Mutating a nanobody against a DUF1579 protein

The target is a DUF1579 domain-containing protein from unclassified Betaproteobacteria, possibly just one domain of it. Its site is a surface of strands and loops, with hydrophobic side chains set among charged and polar ones.

Target sequence: MSGETSIRHEESKWHFEGVLRVRGNRPALQHNRYEIEPMRAGARSTHWTSSNPVLGTLRGRFVLAGDSILSFYSSPTGRYHGFECLQQRDQSRYSVRGAMMEEDKVISTWALELTAA

Starting nanobody: QVQLQESGGGLVQAGGSLRLSCAASGRTSGILIMAWFRQTPGKEREFVAAILWRTGAALYADSVKGRLTISRGNAKNTVSLQMNVLKPDDTAVYYCAALQADDDEFNLYWGQGTQVTVSS

A model of the two together, with the target as the first chain:
Amino acid sequence: MSGETSIRHEESKWHFEGVLRVRGNRPALQHNRYEIEPMRAGARSTHWTSSNPVLGTLRGRFVLAGDSILSFYSSPTGRYHGFECLQQRDQSRYSVRGAMMEEDKVISTWALELTAA
Amino acid sequence: QVQLQESGGGLVQAGGSLRLSCAASGRTSGILIMAWFRQTPGKEREFVAAILWRTGAALYADSVKGRLTISRGNAKNTVSLQMNVLKPDDTAVYYCAALQADDDEFNLYWGQGTQVTVSS
């Protein structure tokens, strides 16, 4: 699985956008758009939101940890939640691993590489 | 806040195995993610593995997948890292980390580290 990503900066928000090619039982191109609160000086985490037509607006956090960004999030009711690790491989590449759960059951996992444009 | 203590590090020959453990104490409520990172001198801490505390779902770095396994330990509030088929490149200080909710904040806490040395 692979994808490309770009980040666009606005005065009060950052926009992260990527296209994924998903393999397996439900192959599709998936556009993911995130609105990210800009990281304050000295902070190690920030909030983000992402619209999902099936799950609703996902709300989460990005947390800086060593060579990686840890991410965790929930759907509006908390029925769905997930986490990811975005590990930086070099200045332009990240390895991304993630899982999403419905309540206590894992319903999706992914492994992909992102390249910054 | 949570306090983390790693154990199980040591010297092992290539191809060998070790099991690291991390015990969480103090305020342990609100732990969301437990993770292992490793660090060699002059580099940032490198992600190794993470586990979502509530469900046990785990994530792994590509470099360790298939050889290292993170799991909740048998003792309360512990996480383990089973390390098999060790290579000299696995030599590092291994740190336990916990992402914990503290009121309206989320904080990442680190243990003191345990040295793993893999000789050729």

Every structure and every effect on binding here is a computational prediction, not a measurement. Numbering is sequential along each chain, not by an antibody scheme. All mutations are in the binder, and each design is built on and compared with the best design so far, initially the starting nanobody.

Problem: Does p.Ile33Thr/p.Leu99Ile weaken the interaction between binder and target?

Solution: Yes, it is predicted to weaken it greatly. Originally, Ile33 in CDR1 rests on target Phe83, and Leu99 in CDR3 meets target Val63 and Phe72. The mutant has no reliable placement. Smaller, more polar threonine may cover Phe83 poorly, but the two mutations cannot be separated.

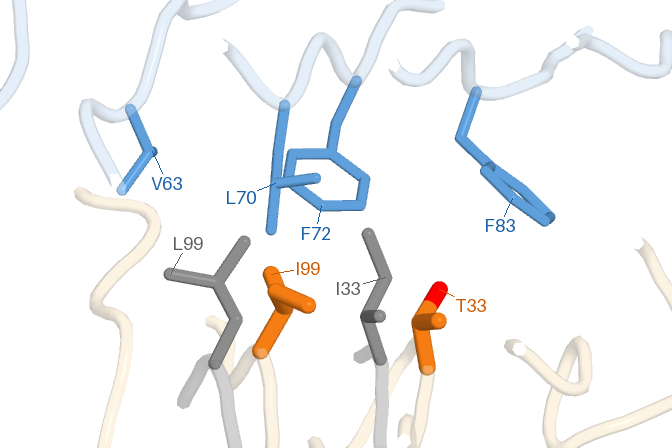
The p.Ile33Thr/p.Leu99Ile sites with target Val63, Phe72 and Phe83, showing old side chains in gray, new ones in orange and target residues in blue. The close-ups each come from a single predicted structure, whose polar contacts are dashed; the description keeps to bonds found in a majority of the models.

Problem: Does p.Leu59Met/p.Leu108Phe hurt binding?

Solution: Yes, predicted binding suffers badly. Leu59 in CDR2 nestles among target Phe83, Glu84, Arg97 and Gly98, while Leu108 in CDR3 touches target Ala65. Both replacements keep hydrophobicity but alter shape, which may spoil either fit. The resulting complex is too uncertain to tell.

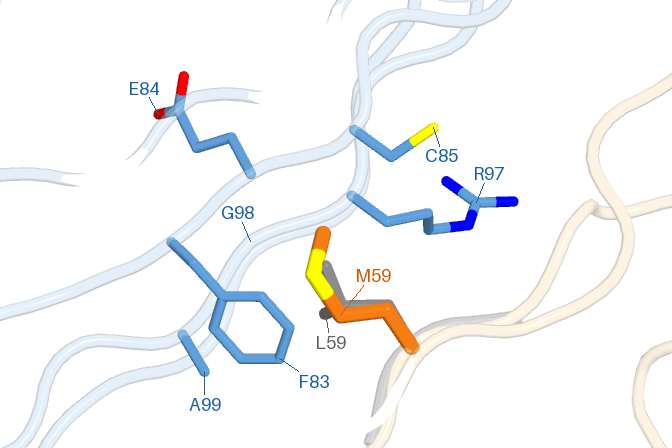
The p.Leu59Met site on the earlier pose, with target Phe83, Glu84, Arg97 and Gly98.

Problem: Characterise the effect of p.Arg54Leu on binding.

Solution: Strongly unfavourable in the prediction. Arg54 in CDR2 lies against target His81, hydrogen-bonds to it and to the target Glu103 backbone, and forms a salt bridge with target Asp104. Leucine's side chain offers neither charge nor hydrogen bonds, which probably explains why the mutant finds no dependable position.

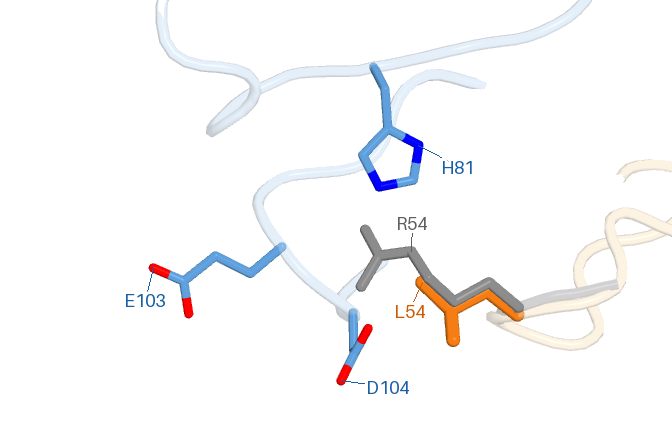
The p.Arg54Leu site on the earlier pose, with target His81, Glu103 and Asp104.

Problem: Does p.Ala50Ile/p.Leu99Lys weaken the interaction?

Solution: Yes, the modelled interaction is far weaker, with no trustworthy docking. Ala50 in CDR2 only grazes target Phe83, and isoleucine adds bulk there. Lysine brings a charge where Leu99 meets target Val63 and Phe72. Crowding or buried charge could be responsible.

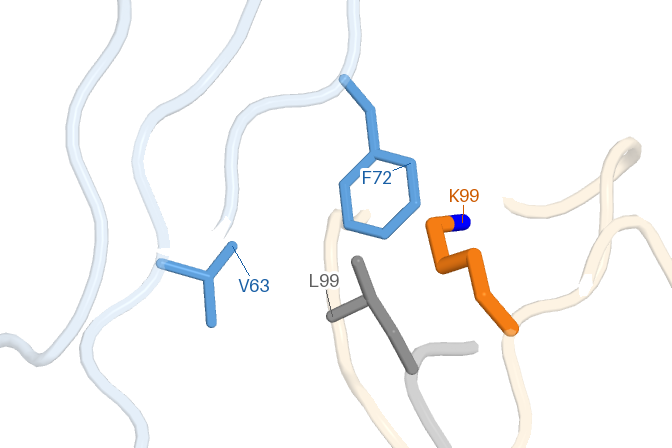
The p.Leu99Lys site with target Val63 and Phe72.

Problem: Does p.Leu99Gly/p.Leu108Phe hurt binding?

Solution: Yes, a large loss is predicted, and the binder's position becomes uncertain. Glycine removes the side chain facing target Val63 and Phe72 and may loosen CDR3. Phenylalanine could crowd target Ala65, although neither change is tested alone.

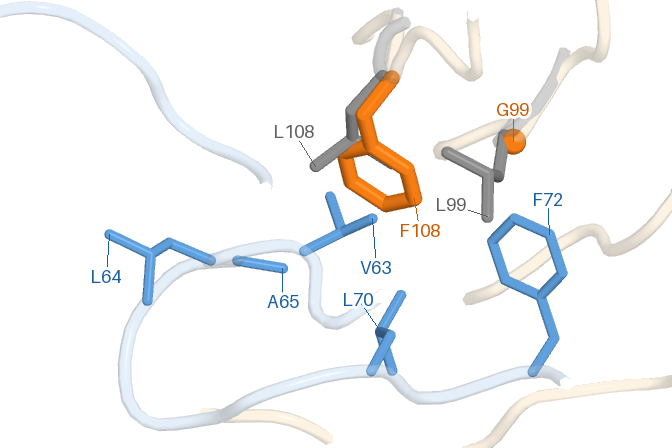
The p.Leu99Gly/p.Leu108Phe sites on the earlier pose, with target Val63, Ala65 and Phe72.

Problem: Characterise the effect of p.Arg54Phe/p.Leu99Ile.

Solution: Strongly unfavourable: computed binding collapses, leaving no credible arrangement. Phenylalanine cannot reproduce arginine's bonds to target His81, Glu103 and Asp104. Since leucine at 54 is damaging by itself, this loss may suffice, so little is learned about Ile99 beside target Val63.

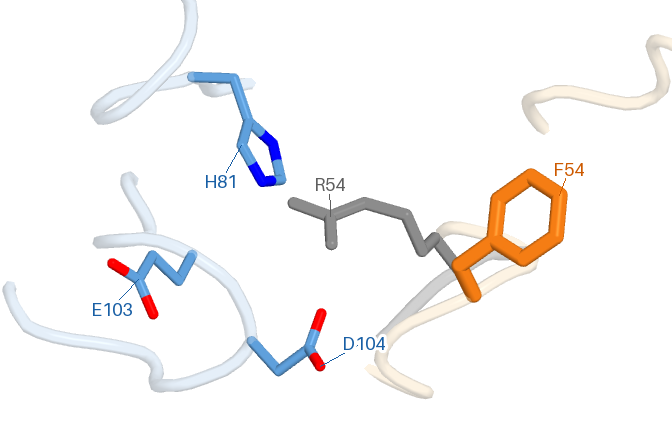
The p.Arg54Phe site on the earlier pose, with target His81, Glu103 and Asp104.

Problem: Does p.Trp53Leu weaken the interaction?

Solution: No, the interaction is predicted to tighten, and this becomes the best design so far. Neither tryptophan nor leucine at this CDR2 position touches the target consistently. Elsewhere, framework Trp110 gains contact with target Ala65. The smaller residue might let the binder settle differently, but the contacts give no direct explanation.

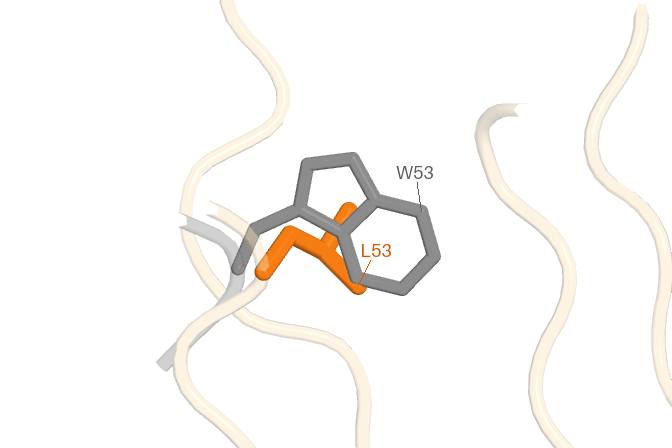
The p.Trp53Leu site, with no target residue near enough to draw.

Problem: Does p.Leu59Ile/p.Leu99Tyr hurt binding?

Solution: Yes, it hurts predicted binding severely relative to the Leu53 design, and no clear binding mode emerges. Isoleucine branches nearer the backbone than leucine, perhaps fitting poorly between target Phe83 and Arg97. Tyrosine may be too large where Leu99 touches target Val63.

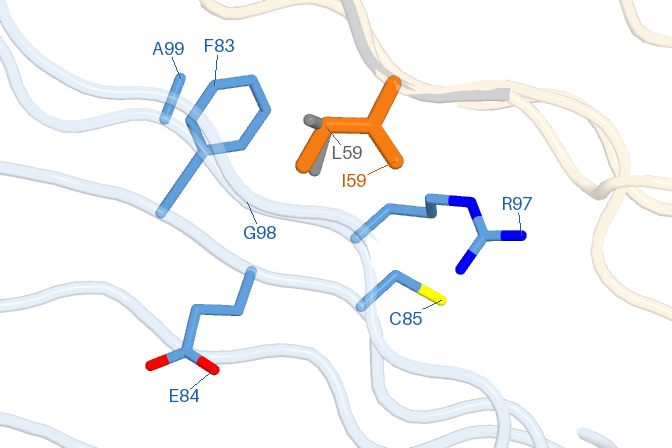
The p.Leu59Ile site on the earlier pose, with target Phe83, Glu84, Arg97 and Gly98.

Problem: Characterise the effect of p.Leu99Val.

Solution: Neutral: modelled binding is about the same, and Leu99 stays. Valine preserves the contact with target Val63, suggesting that a smaller aliphatic group is enough. Binder Leu59 gains target Cys85 and binder Phe106 adds a backbone hydrogen bond to target Ser45, while binder Ala57 loses target Phe83.

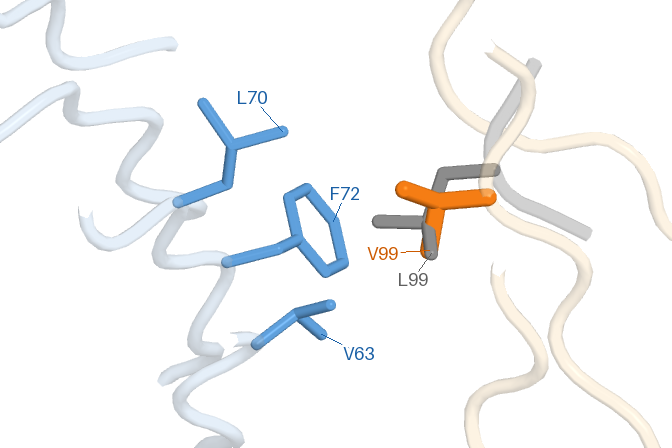
The p.Leu99Val site with target Val63, Leu70 and Phe72.

Problem: Does p.Leu59Trp weaken the interaction?

Solution: Yes, it is expected to weaken it sharply, and the mutant cannot be placed with confidence. Here position 59 changes alone. The space leucine fills among target Phe83, Glu84, Arg97 and Gly98 seems shape-selective and unsuited to a bulky double ring.

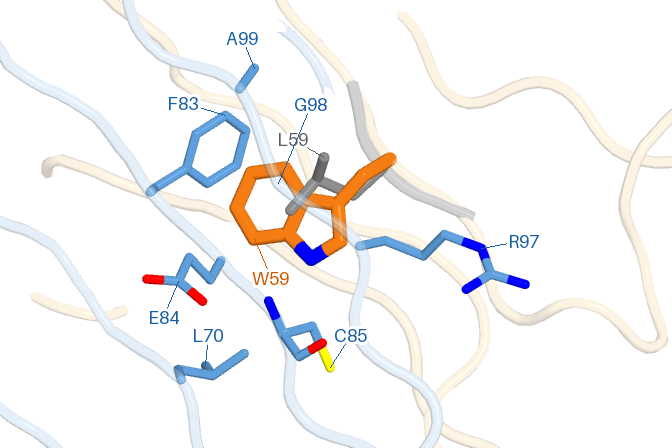
The p.Leu59Trp site on the earlier pose, with target Phe83, Glu84, Arg97 and Gly98.

Problem: Does p.Arg54Phe/p.Asp104Gly hurt binding?

Solution: Yes, computed binding is much worse, with no settled orientation. Phenylalanine again forfeits the hydrogen bond to target His81 and the salt bridge to target Asp104. The binder's own Asp104, in CDR3, makes a backbone hydrogen bond with target Arg61. Glycine could keep that bond in principle, and its share of the loss is unknown.

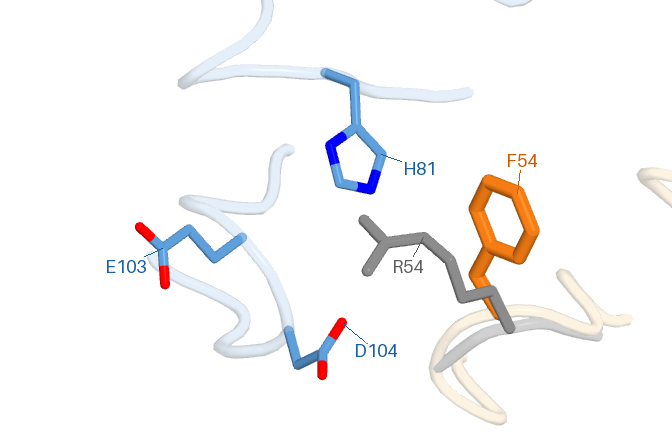
The p.Arg54Phe site on the earlier pose, with target His81, Glu103 and Asp104.

Problem: Characterise the effect of p.Leu52Ile/p.Ala57Asp.

Solution: Strongly unfavourable as modelled, with the docking left in doubt. In CDR2, Leu52 covers target Phe83 and Met101, and Ala57 also touches that Phe83. Aspartate would put a negative charge against this hydrophobic patch, though isoleucine's different branching could matter too.

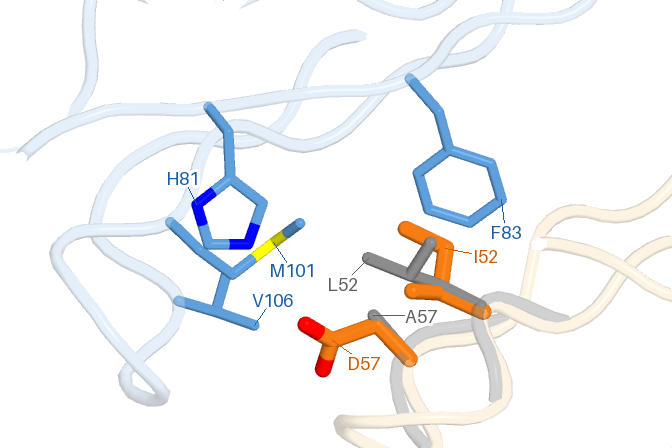
The p.Leu52Ile/p.Ala57Asp sites on the earlier pose, with target Phe83 and Met101.

Problem: Does p.Ala57Gly/p.Leu59Phe weaken the interaction?

Solution: Yes, the predicted weakening is large, and the complex is poorly defined. Both original residues touch target Phe83. Glycine removes a methyl group, while phenylalanine adds a rigid ring where tryptophan already fares badly. Either could disturb the fit.

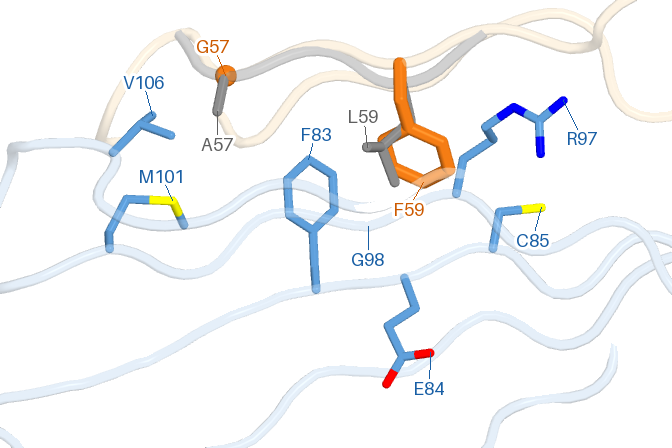
The p.Ala57Gly/p.Leu59Phe sites on the earlier pose, with target Phe83, Arg97 and Met101.

Problem: Does p.Ala57Met/p.Leu99Trp hurt binding?

Solution: Yes, expected binding drops steeply, and no convincing complex forms. Both mutations enlarge side chains already in contact, Ala57 with target Phe83 and Leu99 with target Val63. Crowding is plausible at either place.

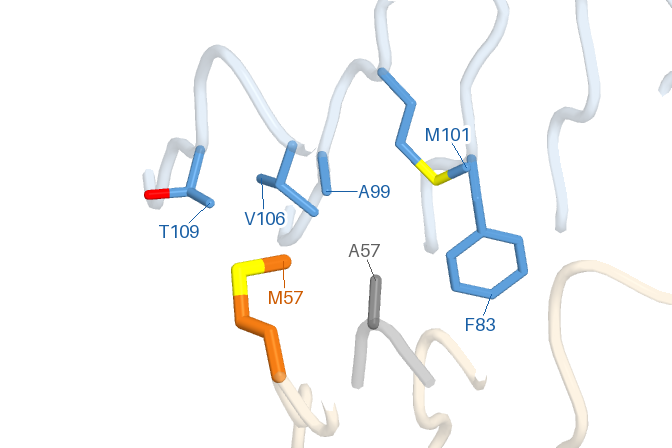
The p.Ala57Met site with target Phe83, Met101 and Val106.

Problem: Characterise the effect of p.Glu105Trp.

Solution: Neutral: predicted binding is essentially unaltered, and the mutation is not kept. Glu105 in CDR3 only brushes target Arg61. Tryptophan instead leans on target Arg40, and binder Asp104 gains a backbone hydrogen bond to target His47. There appears to be room here, but the added contacts bring no evident benefit.

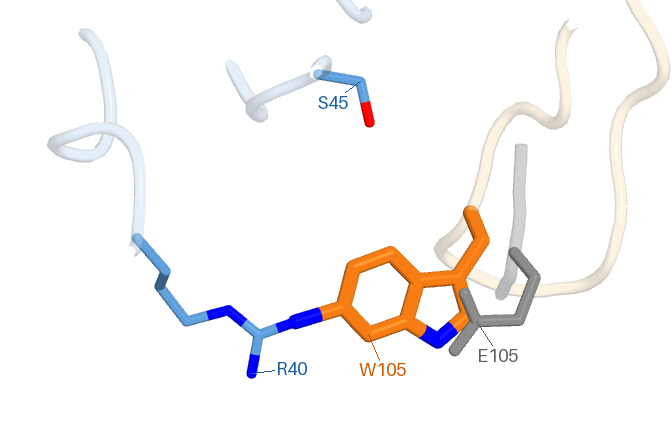
The p.Glu105Trp site with target Arg40 and Ser45.

Problem: Does p.Leu52Pro/p.Leu108Ile weaken the interaction?

Solution: Yes, the computed interaction is far weaker, and the binder shifts. Pro52 retains leucine's contacts with target Phe83 and Met101, while position 108 moves from target Val63 and Ala65 to target Arg61, Val63 and Phe72. Binder Leu32 trades target Phe72 for His81, and binder Ile33 picks up that Phe72.

In the framework, Glu44 loses target Asp67, and the backbone hydrogen bond of Arg45 slips from target Asp67 to Gly66. The new seating may be poorer, but neither mutation can be singled out.

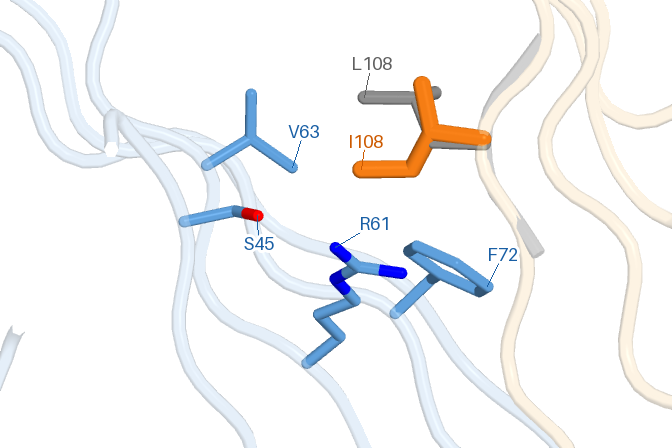
The p.Leu108Ile site, with the old binder laid onto the new pose, beside target Arg61, Val63 and Phe72.

Problem: Does p.Ala101Glu/p.Glu105Asp hurt binding?

Solution: No, it is predicted to help, and both mutations join Leu53 in the best design so far. Position 101 in CDR3 has no lasting target contact before or after. Where Glu105 hardly meets target Arg61, Asp105 forms a salt bridge with it and a hydrogen bond to target Ser45. The shorter side chain seems to place its carboxylate better, although a contribution from Glu101 cannot be excluded.

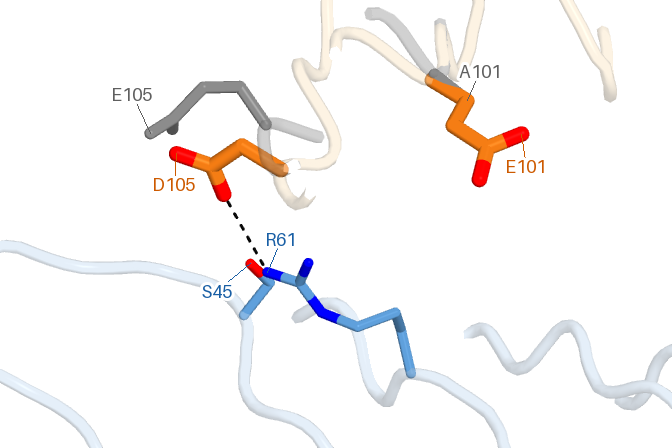
The p.Ala101Glu/p.Glu105Asp sites with target Ser45 and Arg61.

Problem: Characterise the effect of p.Phe106Tyr.

Solution: Neutral: binding is expected to change little, and Phe106 stays. This CDR3 phenylalanine lies against target Arg61, Val63 and Phe72, whereas tyrosine keeps only Arg61. Its hydroxyl may suit the hydrophobic neighbours less well, yet the lost contacts carry no apparent cost.

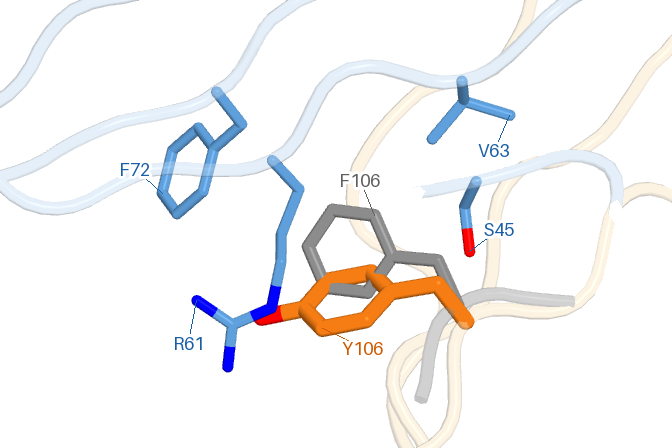
The p.Phe106Tyr site with target Ser45, Arg61, Val63 and Phe72.

The best design overall carries p.Trp53Leu/p.Ala101Glu/p.Glu105Asp. It is predicted to bind far better than the starting nanobody, with a confidently modelled interface.

Final nanobody: QVQLQESGGGLVQAGGSLRLSCAASGRTSGILIMAWFRQTPGKEREFVAAILLRTGAALYADSVKGRLTISRGNAKNTVSLQMNVLKPDDTAVYYCAALQEDDDDFNLYWGQGTQVTVSS

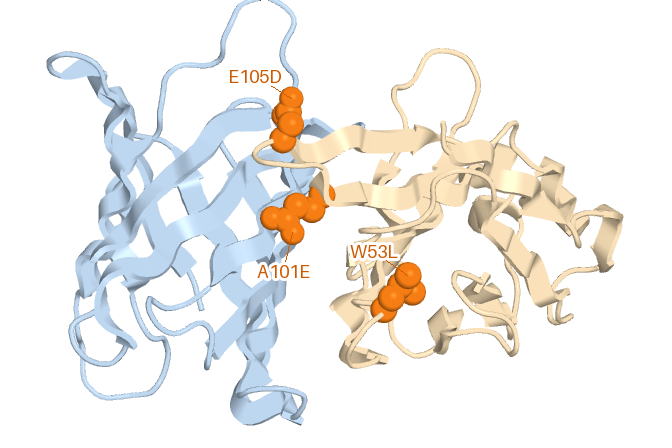
The whole final complex, with the target pale blue, the binder pale orange and side chains that differ from the start as orange spheres.

The predictions favour compact hydrophobic side chains over target Phe83, Met101, Phe72 and Val63. Binder Leu32, Ile33, Leu52, Ala57, Leu59, Leu99 and Phe106 supply this cover, with Phe37, Leu108 and Trp110 around target Ala65. Every design that replaces Leu59 fares badly, though only tryptophan is tested alone. Position 99 accepts leucine or valine, and 106 phenylalanine or tyrosine.

Among polar contacts, they favour arginine at binder position 54, facing target His81, Glu103 and Asp104, and aspartate at 105, facing target Ser45 and Arg61, as tested alongside Glu101. The final design also keeps framework hydrogen bonds from Arg45 and Phe47 to target Asp67, and a salt bridge from Asp62 to target Arg97. Leucine is preferred to tryptophan at binder position 53, despite making no persistent contact.

The predictions argue against a hydrophobic residue at 54 or tryptophan at 59. Less certainly, because the evidence comes from paired mutations, they discourage charge, glycine or added bulk at 57 and 99, and reshaping the leucines at 52 and 108.